Scientist: The target is a DUF2240 family protein from Thermoplasmata.
Target sequence: MEAEARRIIASVFKKSGKKKLSSSDFFLILSMDLGWFPPAEAKKFVKWAEENNLLKKDEEDILIPTFDIKTIDIPIDFQPSMKKWKTERKPLRERILEYIEKNSNIEDIDERIKEIMEDKKIFFEVAALFVGINLNLDMGRFFSEVEQFILHEEVEGYG
Starting binder sequence: QSPNEKIVRAYNRLKAAALRGDREDIDRLREAFFQALRDGGIPPDSPRGQSLRLLLPFIVEAANQ

Structure prediction before any mutation:
């Protein structure tokens, strides 16, 4: 997963000839010049790469690799496995839980979530937001996604 | 219009009223939202109903900052 991601990133920067790229140029190279990712998937790849410390982004939306692209061996016929990248998005509950774990020192987060779920009779994802808010974490990044999860995908498994 | 589309519409109306701070509309539209859940076969005290009801104040607070 990370080894393939390093090859993807190195390919983009080598194709551009630049050491840093705006997000829009990065997306265009991935989707148009290389033809590997549709625009929506290119955005998901960049977000994943930032979360895994393979790319960093400055205040002006400029992307910089965190590793030396010159050391990356890229086979001449290299192409990413698109099935792998389409299926690697972590479930929403895992992303919320990881965020709380990374930003707190509490070890019983799962048990706190389950207690709130049972007490308020709500989904795991909403209870996890409550735990994060009670810990004074900025949970706003998840509100829209949790809302859409409940509204649009018919949550028959819970009901 | 499907039952789920009616639920989403009722929720979005409630959310808009909450963002405006219109307390009388909030109470009325909360009941309309719960009625849309019942009409769709989803008890208002179900996880979906309770989750949306309890999430809404935090969304409103975040939007007002």
């Amino acid at each position: 997963m990370e080894a393939e991601a390093r090859r993807i990133i190195a390919s983009v920067f080598k194709k551009s000839g630049k050491k840093k790229l705006s997000s829009s140029d990065f997306f265009l190279i991935l989707s148009m010049d290389l033809g590997w990712f549709p625009p929506a998937e290119a955005k998901k790849f960049v977000k994943w790469a930032e979360e895994n410390n393979l790319l960093k982004k400055d205040e002006e939306d400029i992307l910089i690799p965190t590793f030396d692209i010159k050391t990356i061996d890229i086979p001449i016929d290299f192409q990413p496995s698109m099935k792998k990248w389409k299926t690697e998005r972590k479930p929403l509950r895992e992303r919320i839980l990881e965020y709380i774990e990374k930003n707190s020192n509490i070890e019983d987060i799962d048990e706190r979530i389950k207690e709130i779920m049972e007490d308020k009779k709500i989904f795991f994802e909403v209870a996890a937001l409550f735990v994060g808010i009670n810990l004074n974490l900025d949970m706003g990044r998840f509100f829209s996604e949790v809302e859409q999860f409940i509204l649009h995908e018919e949550v028959e498994g819970y009901g | 219009q499907s039952p789920n589309e009616k639920i989403v519409r009722a929720y979005n109306r409630l959310k808009a009223a909450a963002l405006r701070g219109d307390r009388e509309d909030i109470d009325r539209l909360r009941e309309a939202f719960f009625q849309a859940l019942r009409d769709g076969g989803i008890p208002p005290d179900s996880p979906r109903g309770q989750s949306l009801r309890l999430l809404l104040p935090f969304i409103v607070e975040a939007a007002n900052q």
What each sequence change does is inferred from how a structure prediction model scores the interface, so structures and outcomes alike are computed, not measured.
First mutant: P47V, at a binder position in helix 3. Is it likely to gain or lose affinity for the target?

Colleague: Likely neither; the predicted affinity holds. In the starting design, P47 rests against the target's F123, in a loop. V47 keeps that contact and also reaches the target's K121 and I122, while the binder's S51 comes up against F123 too. Both side chains are small and nonpolar, which probably explains why the swap matters so little. The starting design stays the incumbent.

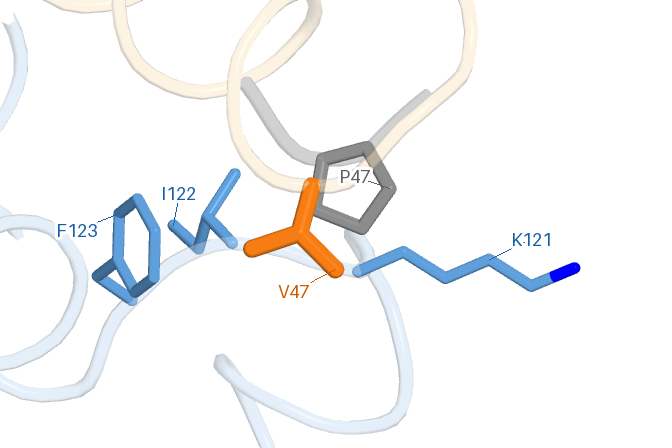
Close-up of P47V, with the old side chain in gray, the new one in orange and the target's K121, I122 and F123 in blue. The close-ups each come from a single predicted structure, whose polar contacts are dashed; the text follows the consensus of the predictions, so the two can differ.

Scientist: One residue along in helix 3 is an arginine. Does R48N make this a better binder?

Colleague: No, a much worse one, by prediction. R48 lies against the target's F123 and V155, and its side chain hydrogen-bonds to the backbone of the target's I150 and L151. N48 still touches F123 and picks up E154, but both hydrogen bonds and the V155 contact are gone. Asparagine is shorter and carries no charge, so it probably can't do the arginine's job here. R48 stays.

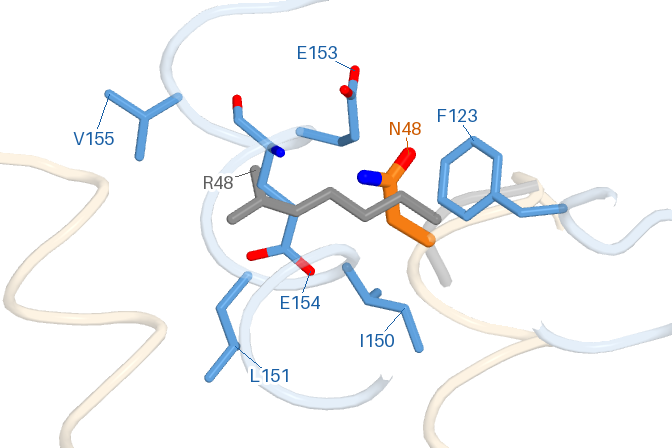
Close-up of R48N, with the target's F123, I150, L151, E153, E154 and V155.

Scientist: Next, a triple mutant: N4H in helix 1, D45S in the loop before helix 3, and Q50N in helix 3. Would the complex be more or less stable?

Colleague: About equally stable, according to the model. H4 keeps N4's side-chain hydrogen bond to the backbone of the target's L151 and adds one to the target's H152. N50 gains hydrogen bonds to the backbone of the target's K120 and K121, which Q50 only grazed. D45 had little contact to lose, and S45 has none that lasts. Meanwhile the binder's R48 gives up its hydrogen bond to L151's backbone, which may offset the new polar contacts. None of the three mutations is carried forward.

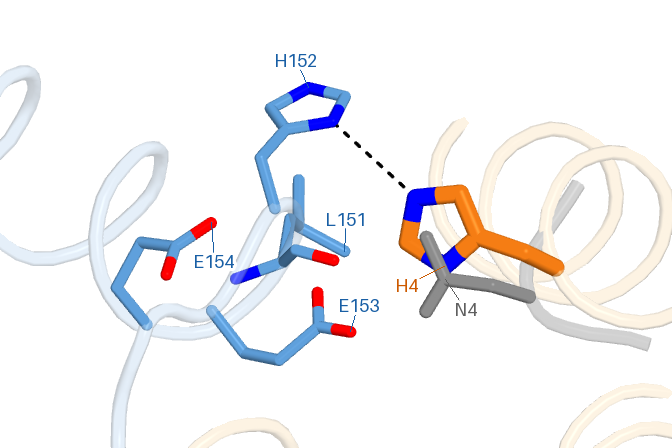
Close-up of N4H from the triple mutant, with the target's L151, H152, E153 and E154.

Scientist: Now L52D, in the middle of helix 3. Does binding rise?

Colleague: No, it is predicted to fall a long way. L52 sits against I150 and L151 at the end of a target helix, and D52 keeps neither contact. Nearby, the binder's L54 swaps the target's F130 for I122, and S51 also reaches I122. The likely reason is simple: a small, negatively charged side chain is a poor replacement for a greasy one facing isoleucine and leucine. The incumbent keeps L52.

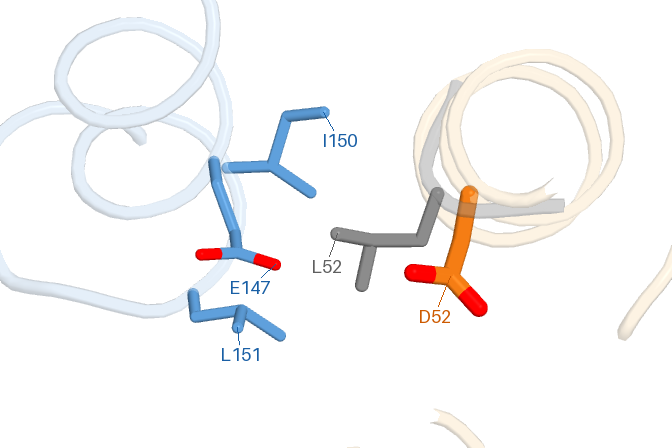
Close-up of L52D, with the target's E147, I150 and L151.

Scientist: Over to helix 1 for Y11Q. Better, worse or tie?

Colleague: Worse, and by a wide margin in the predictions. Y11 hydrogen-bonds to the target's E147 and lies against both E147 and L151. Q11 keeps the hydrogen bond and the E147 contact but loses L151, and the binder's K15 no longer sits snugly against E147. Since the hydrogen bond survives, the missing piece is probably the bulk of the aromatic ring. Y11 stays.

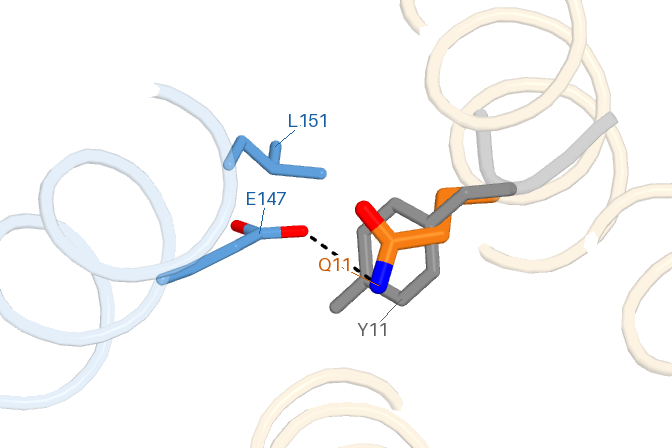
Close-up of Y11Q, the old binder laid onto the new pose, with the target's E147 and L151.

Scientist: P57D is also in helix 3, but P57 doesn't touch the target. Does the mutation leave binding affinity intact?

Colleague: No, the predicted affinity increases. D57 doesn't touch the target either, so any benefit has to be indirect. Around it, the binder's L54 trades the target's K120 for V126, L55 trades V146 for V126 and F143, and I59 lets go of E147. Those shifts don't clearly explain the gain. One possibility is that the helix is better off without a proline inside it, since proline tends to disrupt helices. P57D is carried forward, and this mutant is the new incumbent.

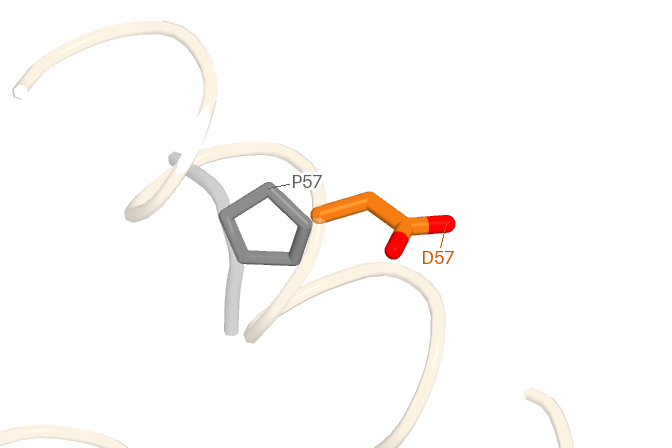
Close-up of P57D, with no target residue near enough to be drawn.

Scientist: On that background, take N12R in helix 1. N12 has no lasting contact with the target. Is the mutant likely to gain or lose affinity?

Colleague: Likely to gain affinity, on the model's reading. R12 reaches the edge of the target, lightly touching K57, D58, E59 and Q148. Two of those, D58 and E59, are acidic, so a positive charge nearby plausibly helps. Contacts also shift in helix 3: S51 reaches the target's F123 and F58 reaches L129, while L54 loses F130 and L55 returns to V146, leaving V126 and F143. N12R joins P57D in the incumbent.

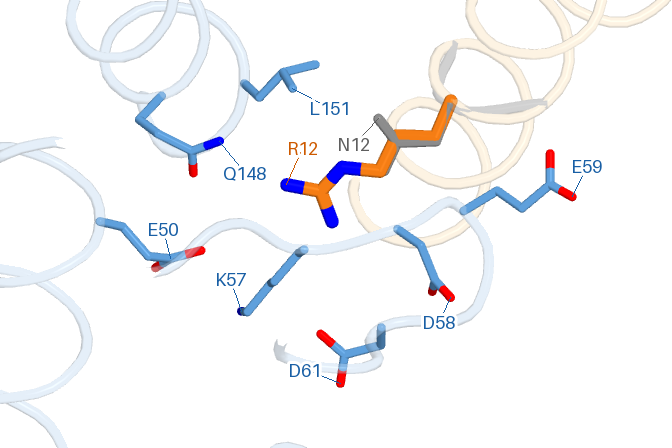
Close-up of N12R, the old binder laid onto the new pose, with the target's E50, K57, D58, E59, D61, Q148 and L151.

Scientist: Another triple: R23P in helix 2, with G49A and L52M in helix 3. Does that make a better binder?

Colleague: Yes, a better one is predicted. Neither residue 23 nor residue 49 touches the target, before or after. M52 keeps L52's contact with the target's I150 but drops L151. Elsewhere the binder's L55 gains I150, and N4 loses its hydrogen bond to L151's backbone. The three arrive together, so the gain can't be pinned on any one of them. What the mutant does suggest is that position 52 can accept another flexible, nonpolar side chain. All three are carried forward.

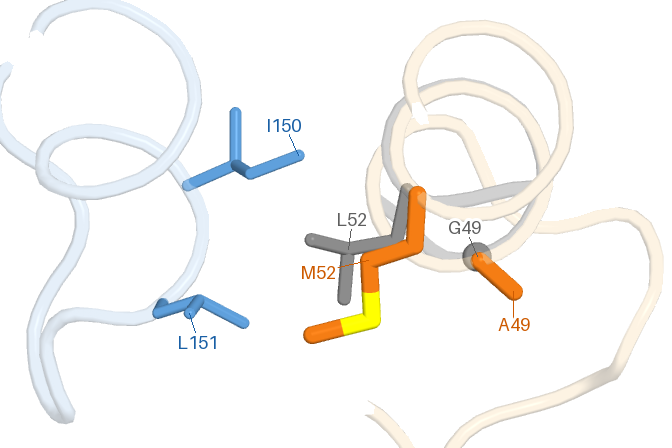
Close-up of L52M and G49A from the triple mutant, with the target's I150 and L151.

Scientist: Back to position 48, this time with an aromatic. With R48F, is the complex more or less stable?

Colleague: Far less stable, as modelled. F48 has plenty to touch: the target's F123, I150, L151 and E154. But R48's hydrogen bonds to the backbone of I150 and L151 disappear, and phenylalanine's side chain has no polar group to replace them. Some neighbors lose ground as well, with the binder's V8 leaving L151 and S51 leaving F123. Losing those hydrogen bonds is the likeliest reason, and it would fit R48N too. R48 stays.

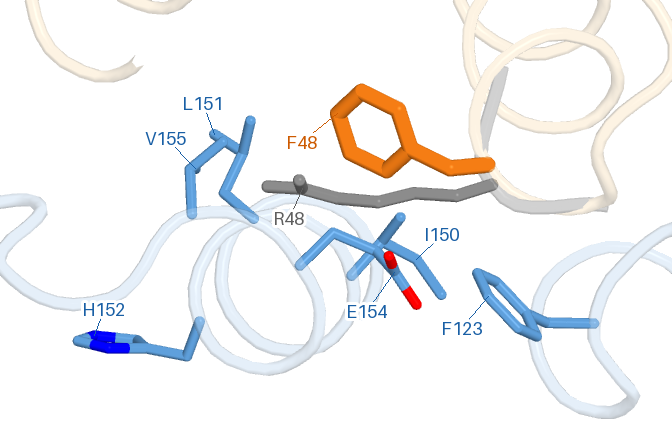
Close-up of R48F, with the target's F123, I150, L151, H152, E154 and V155.

Scientist: Tyrosine does have a polar group. Does binding rise after R48Y?

Colleague: No, it is expected to fall, though less steeply than with phenylalanine. Y48 lies against the target's F123, I150 and E154, but makes no hydrogen bond to the target. The binder's N4 also loses E153, and L55 loses I150. So a third replacement goes without the arginine's backbone hydrogen bonds, and a third one is predicted to bind less well. The incumbent is unchanged.

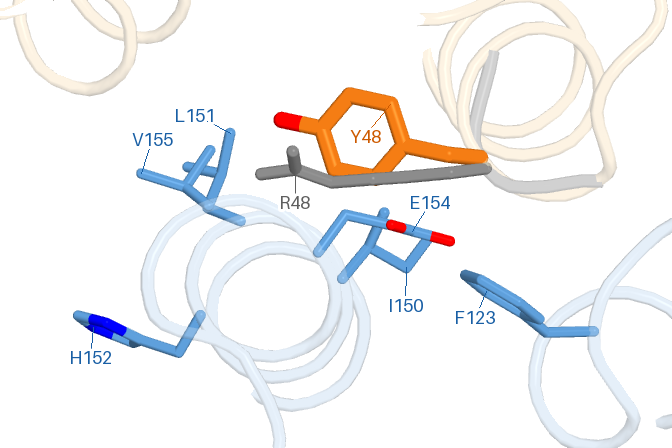
Close-up of R48Y, with the target's F123, I150, L151, H152, E154 and V155.

Scientist: Then three mutations together in helix 1: R9H, R12Y and R13M. Better, worse or tie?

Colleague: A tie, by prediction. R9 and R13 each form a salt bridge with the target's E60, and both are lost. R12's contact with K57 goes too, but Y12 hydrogen-bonds to the target's Q148 and touches L151, and N4 regains its hydrogen bond to L151's backbone. The new contacts may make up for the lost charges. The three arginines remain.

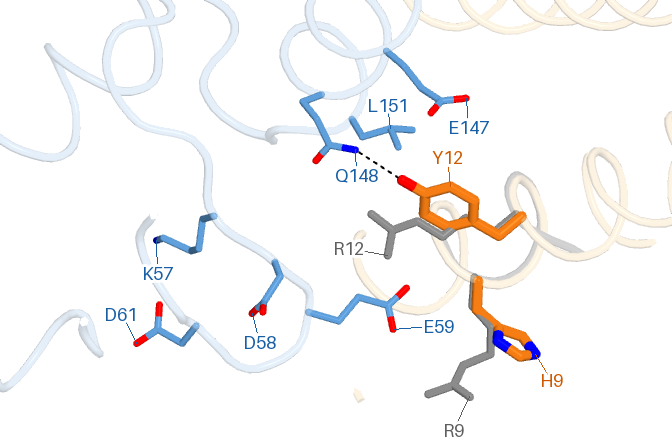
Close-up of R12Y and R9H from the triple mutant, with the target's K57, D58, E59, D61, E147, Q148 and L151.

Scientist: R12E and K15A in helix 1, plus L54M in helix 3. Does this mutant leave affinity intact?

Colleague: No, the predicted affinity drops. E12 has no steady contact, where R12 touched the target's K57. A15 gives up K15's salt bridge with the target's E147. M54 actually touches more than L54 did, adding K120, I122 and F130 to V126, yet S51, M52 and A62 each lose a contact. Removing two positive charges near acidic target residues is a plausible cause, but the mutations aren't separated, so the blame stays shared. None is kept.

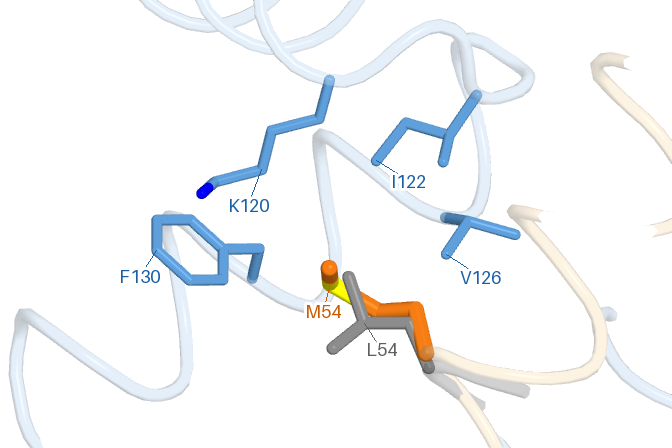
Close-up of L54M from the triple mutant, with the target's K120, I122, V126 and F130.

Scientist: L55V trims a helix 3 leucine. Is it likely to gain or lose affinity?

Colleague: Likely neither; the model has affinity holding. L55 touches the target's V146, E147 and I150. V55 keeps the last two and swaps V146 for V126. The binder's I59 also gains E147, and N4 hydrogen-bonds to L151's backbone. Valine is smaller but still greasy, which is probably enough here. L55 stays in the incumbent.

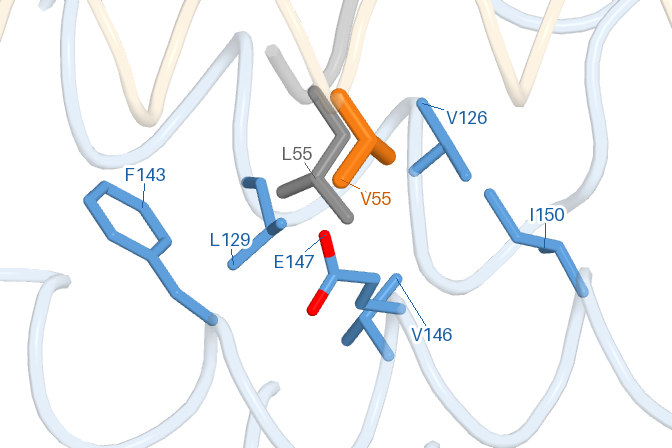
Close-up of L55V, with the target's V126, L129, F143, V146, E147 and I150.

Scientist: One more triple: N4Q and V8T in helix 1, and S46G in the loop. Does it make a better binder?

Colleague: No, a far worse one is predicted. Q4 trades N4's contact with the target's E153 for a hydrogen bond to L151's backbone. T8 only grazes L151, where V8 sat firmly against it. Position 46 has slight contact with K121 either way. The weakened contact at position 8 is a suspect, since threonine is more polar than valine, but this mutant alone can't settle it. The incumbent stands.

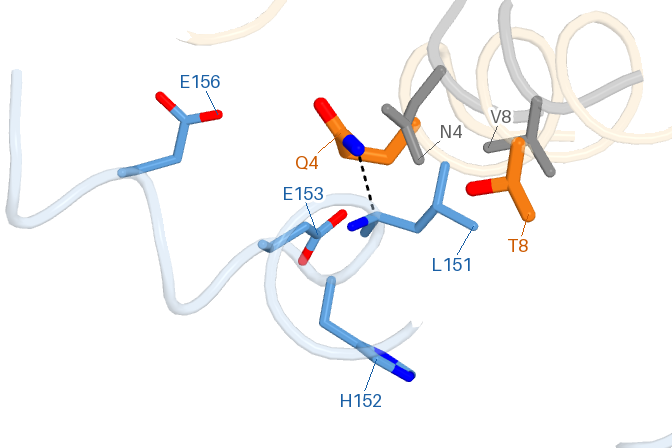
Close-up of N4Q and V8T from the triple mutant, with the target's L151, H152, E153 and E156.

Scientist: V8P changes position 8 by itself. Is the complex more or less stable?

Colleague: Less stable, in the model's view. P8 merely brushes the target's L151, so the close contact made by V8 is lost again. Proline may also disturb helix 1, so the lost contact needn't be the whole story. V8 stays.

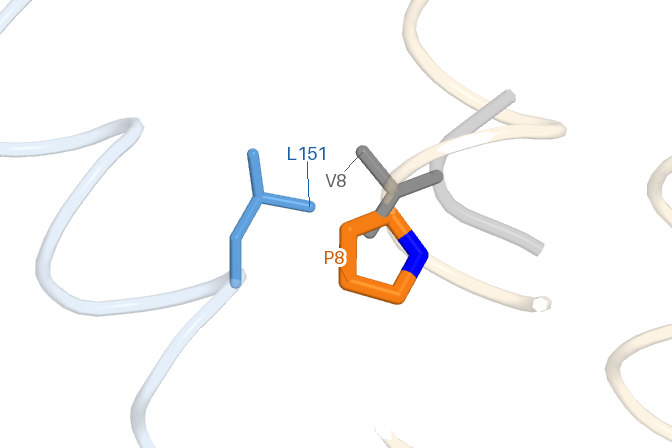
Close-up of V8P, with the target's L151.

Scientist: A16Y puts a large side chain near the end of helix 1. Does binding rise?

Colleague: No, it stays flat in the predictions. A16 has only a glancing contact with the target's E59. Y16 lies against D58 and E59 and hydrogen-bonds to the backbone of K57. That looks like an improvement, and the contacts don't explain why it isn't one. A16 stays.

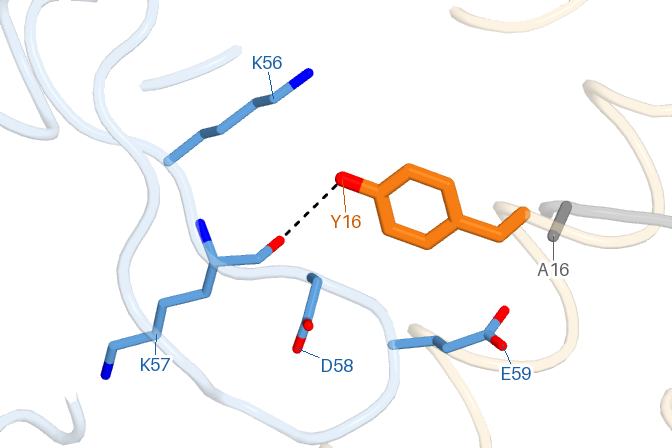
Close-up of A16Y, with the target's K56, K57, D58 and E59.

Scientist: R13N tests one of the helix 1 arginines alone. Better, worse or tie?

Colleague: Tie, as computed. R13's salt bridge with the target's E60 is lost, and N13 makes no steady contact. R9 still has its own salt bridge with E60, which may cover the loss, and N4 hydrogen-bonds to L151's backbone again. R13 stays in the incumbent.

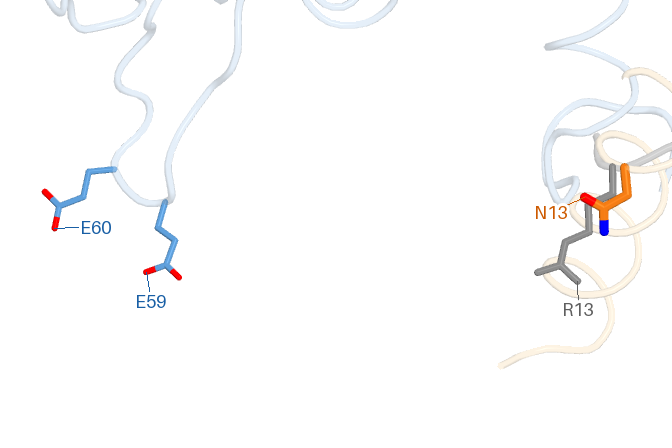
Close-up of R13N, with the target's E59 and E60.

Scientist: And I59Y, toward the end of helix 3. Does it leave affinity intact?

Colleague: No, affinity is predicted to drop. Y59 keeps I59's contact with the target's F143 and adds both contact and a hydrogen bond with E147. Its neighbors shift, though: S51 loses F123, L54 leaves V126 for I122 and F130, and L55 trades V146 for F143. The larger ring may be crowding a spot that suits isoleucine. I59 stays.

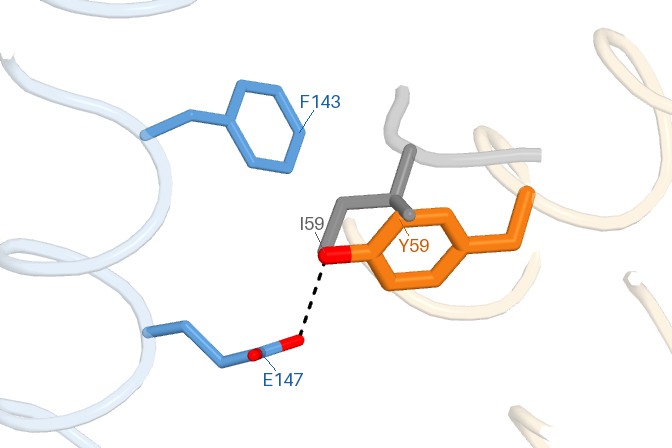
Close-up of I59Y, the old binder laid onto the new pose, with the target's F143 and E147.

Scientist: So which design comes out on top?

Colleague: The incumbent since the R23P, G49A and L52M mutant. It carries those three plus P57D and N12R, and it is predicted to bind far better than the starting design.
Final binder sequence: QSPNEKIVRAYRRLKAAALRGDPEDIDRLREAFFQALRDGGIPPDSPRAQSMRLLLDFIVEAANQ

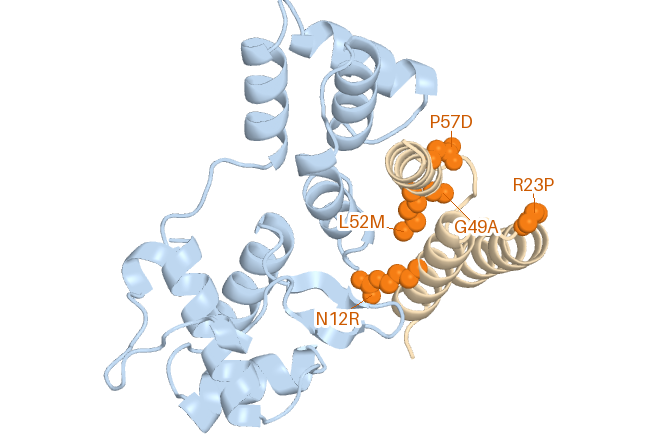
The whole final complex, target in pale blue and binder in pale orange, with the side chains that differ from the start as orange spheres.

Scientist: What does this target want from a binder, then?

Colleague: The predictions favor two helices working side by side. In helix 3, position 48 wants arginine, whose side chain hydrogen-bonds to the backbone of the target's I150 and L151; asparagine, phenylalanine and tyrosine all lose those bonds and all fare worse. Position 52 wants a greasy side chain against I150. Leucine serves, methionine appears in a mutant that improves, and aspartate is very costly. Position 55 accepts leucine or valine, while 59 favors isoleucine over tyrosine. F58 sits among the target's L129, F130, I133 and F143, a greasy pocket by the look of it, though no mutation tests it.

Scientist: And helix 1?

Colleague: Position 11 wants tyrosine's ring against E147 and L151, because a hydrogen bond alone doesn't rescue glutamine. Position 8 favors valine against L151. Around the acidic E59, E60 and E147, positive charge seems welcome: N12R helps by itself, and K15 pairs with E147, though its loss is only seen alongside other mutations. No single charge at the rim looks essential, as R13N shows.

Scientist: What should be avoided?

Colleague: Putting a charge into the greasy contacts, giving up R48's hydrogen bonds, or placing a proline in helix 1 at position 8. It's also unwise to judge a mutation by counting contacts. A16Y gains several and gets no further, while P57D touches nothing and is still predicted to help.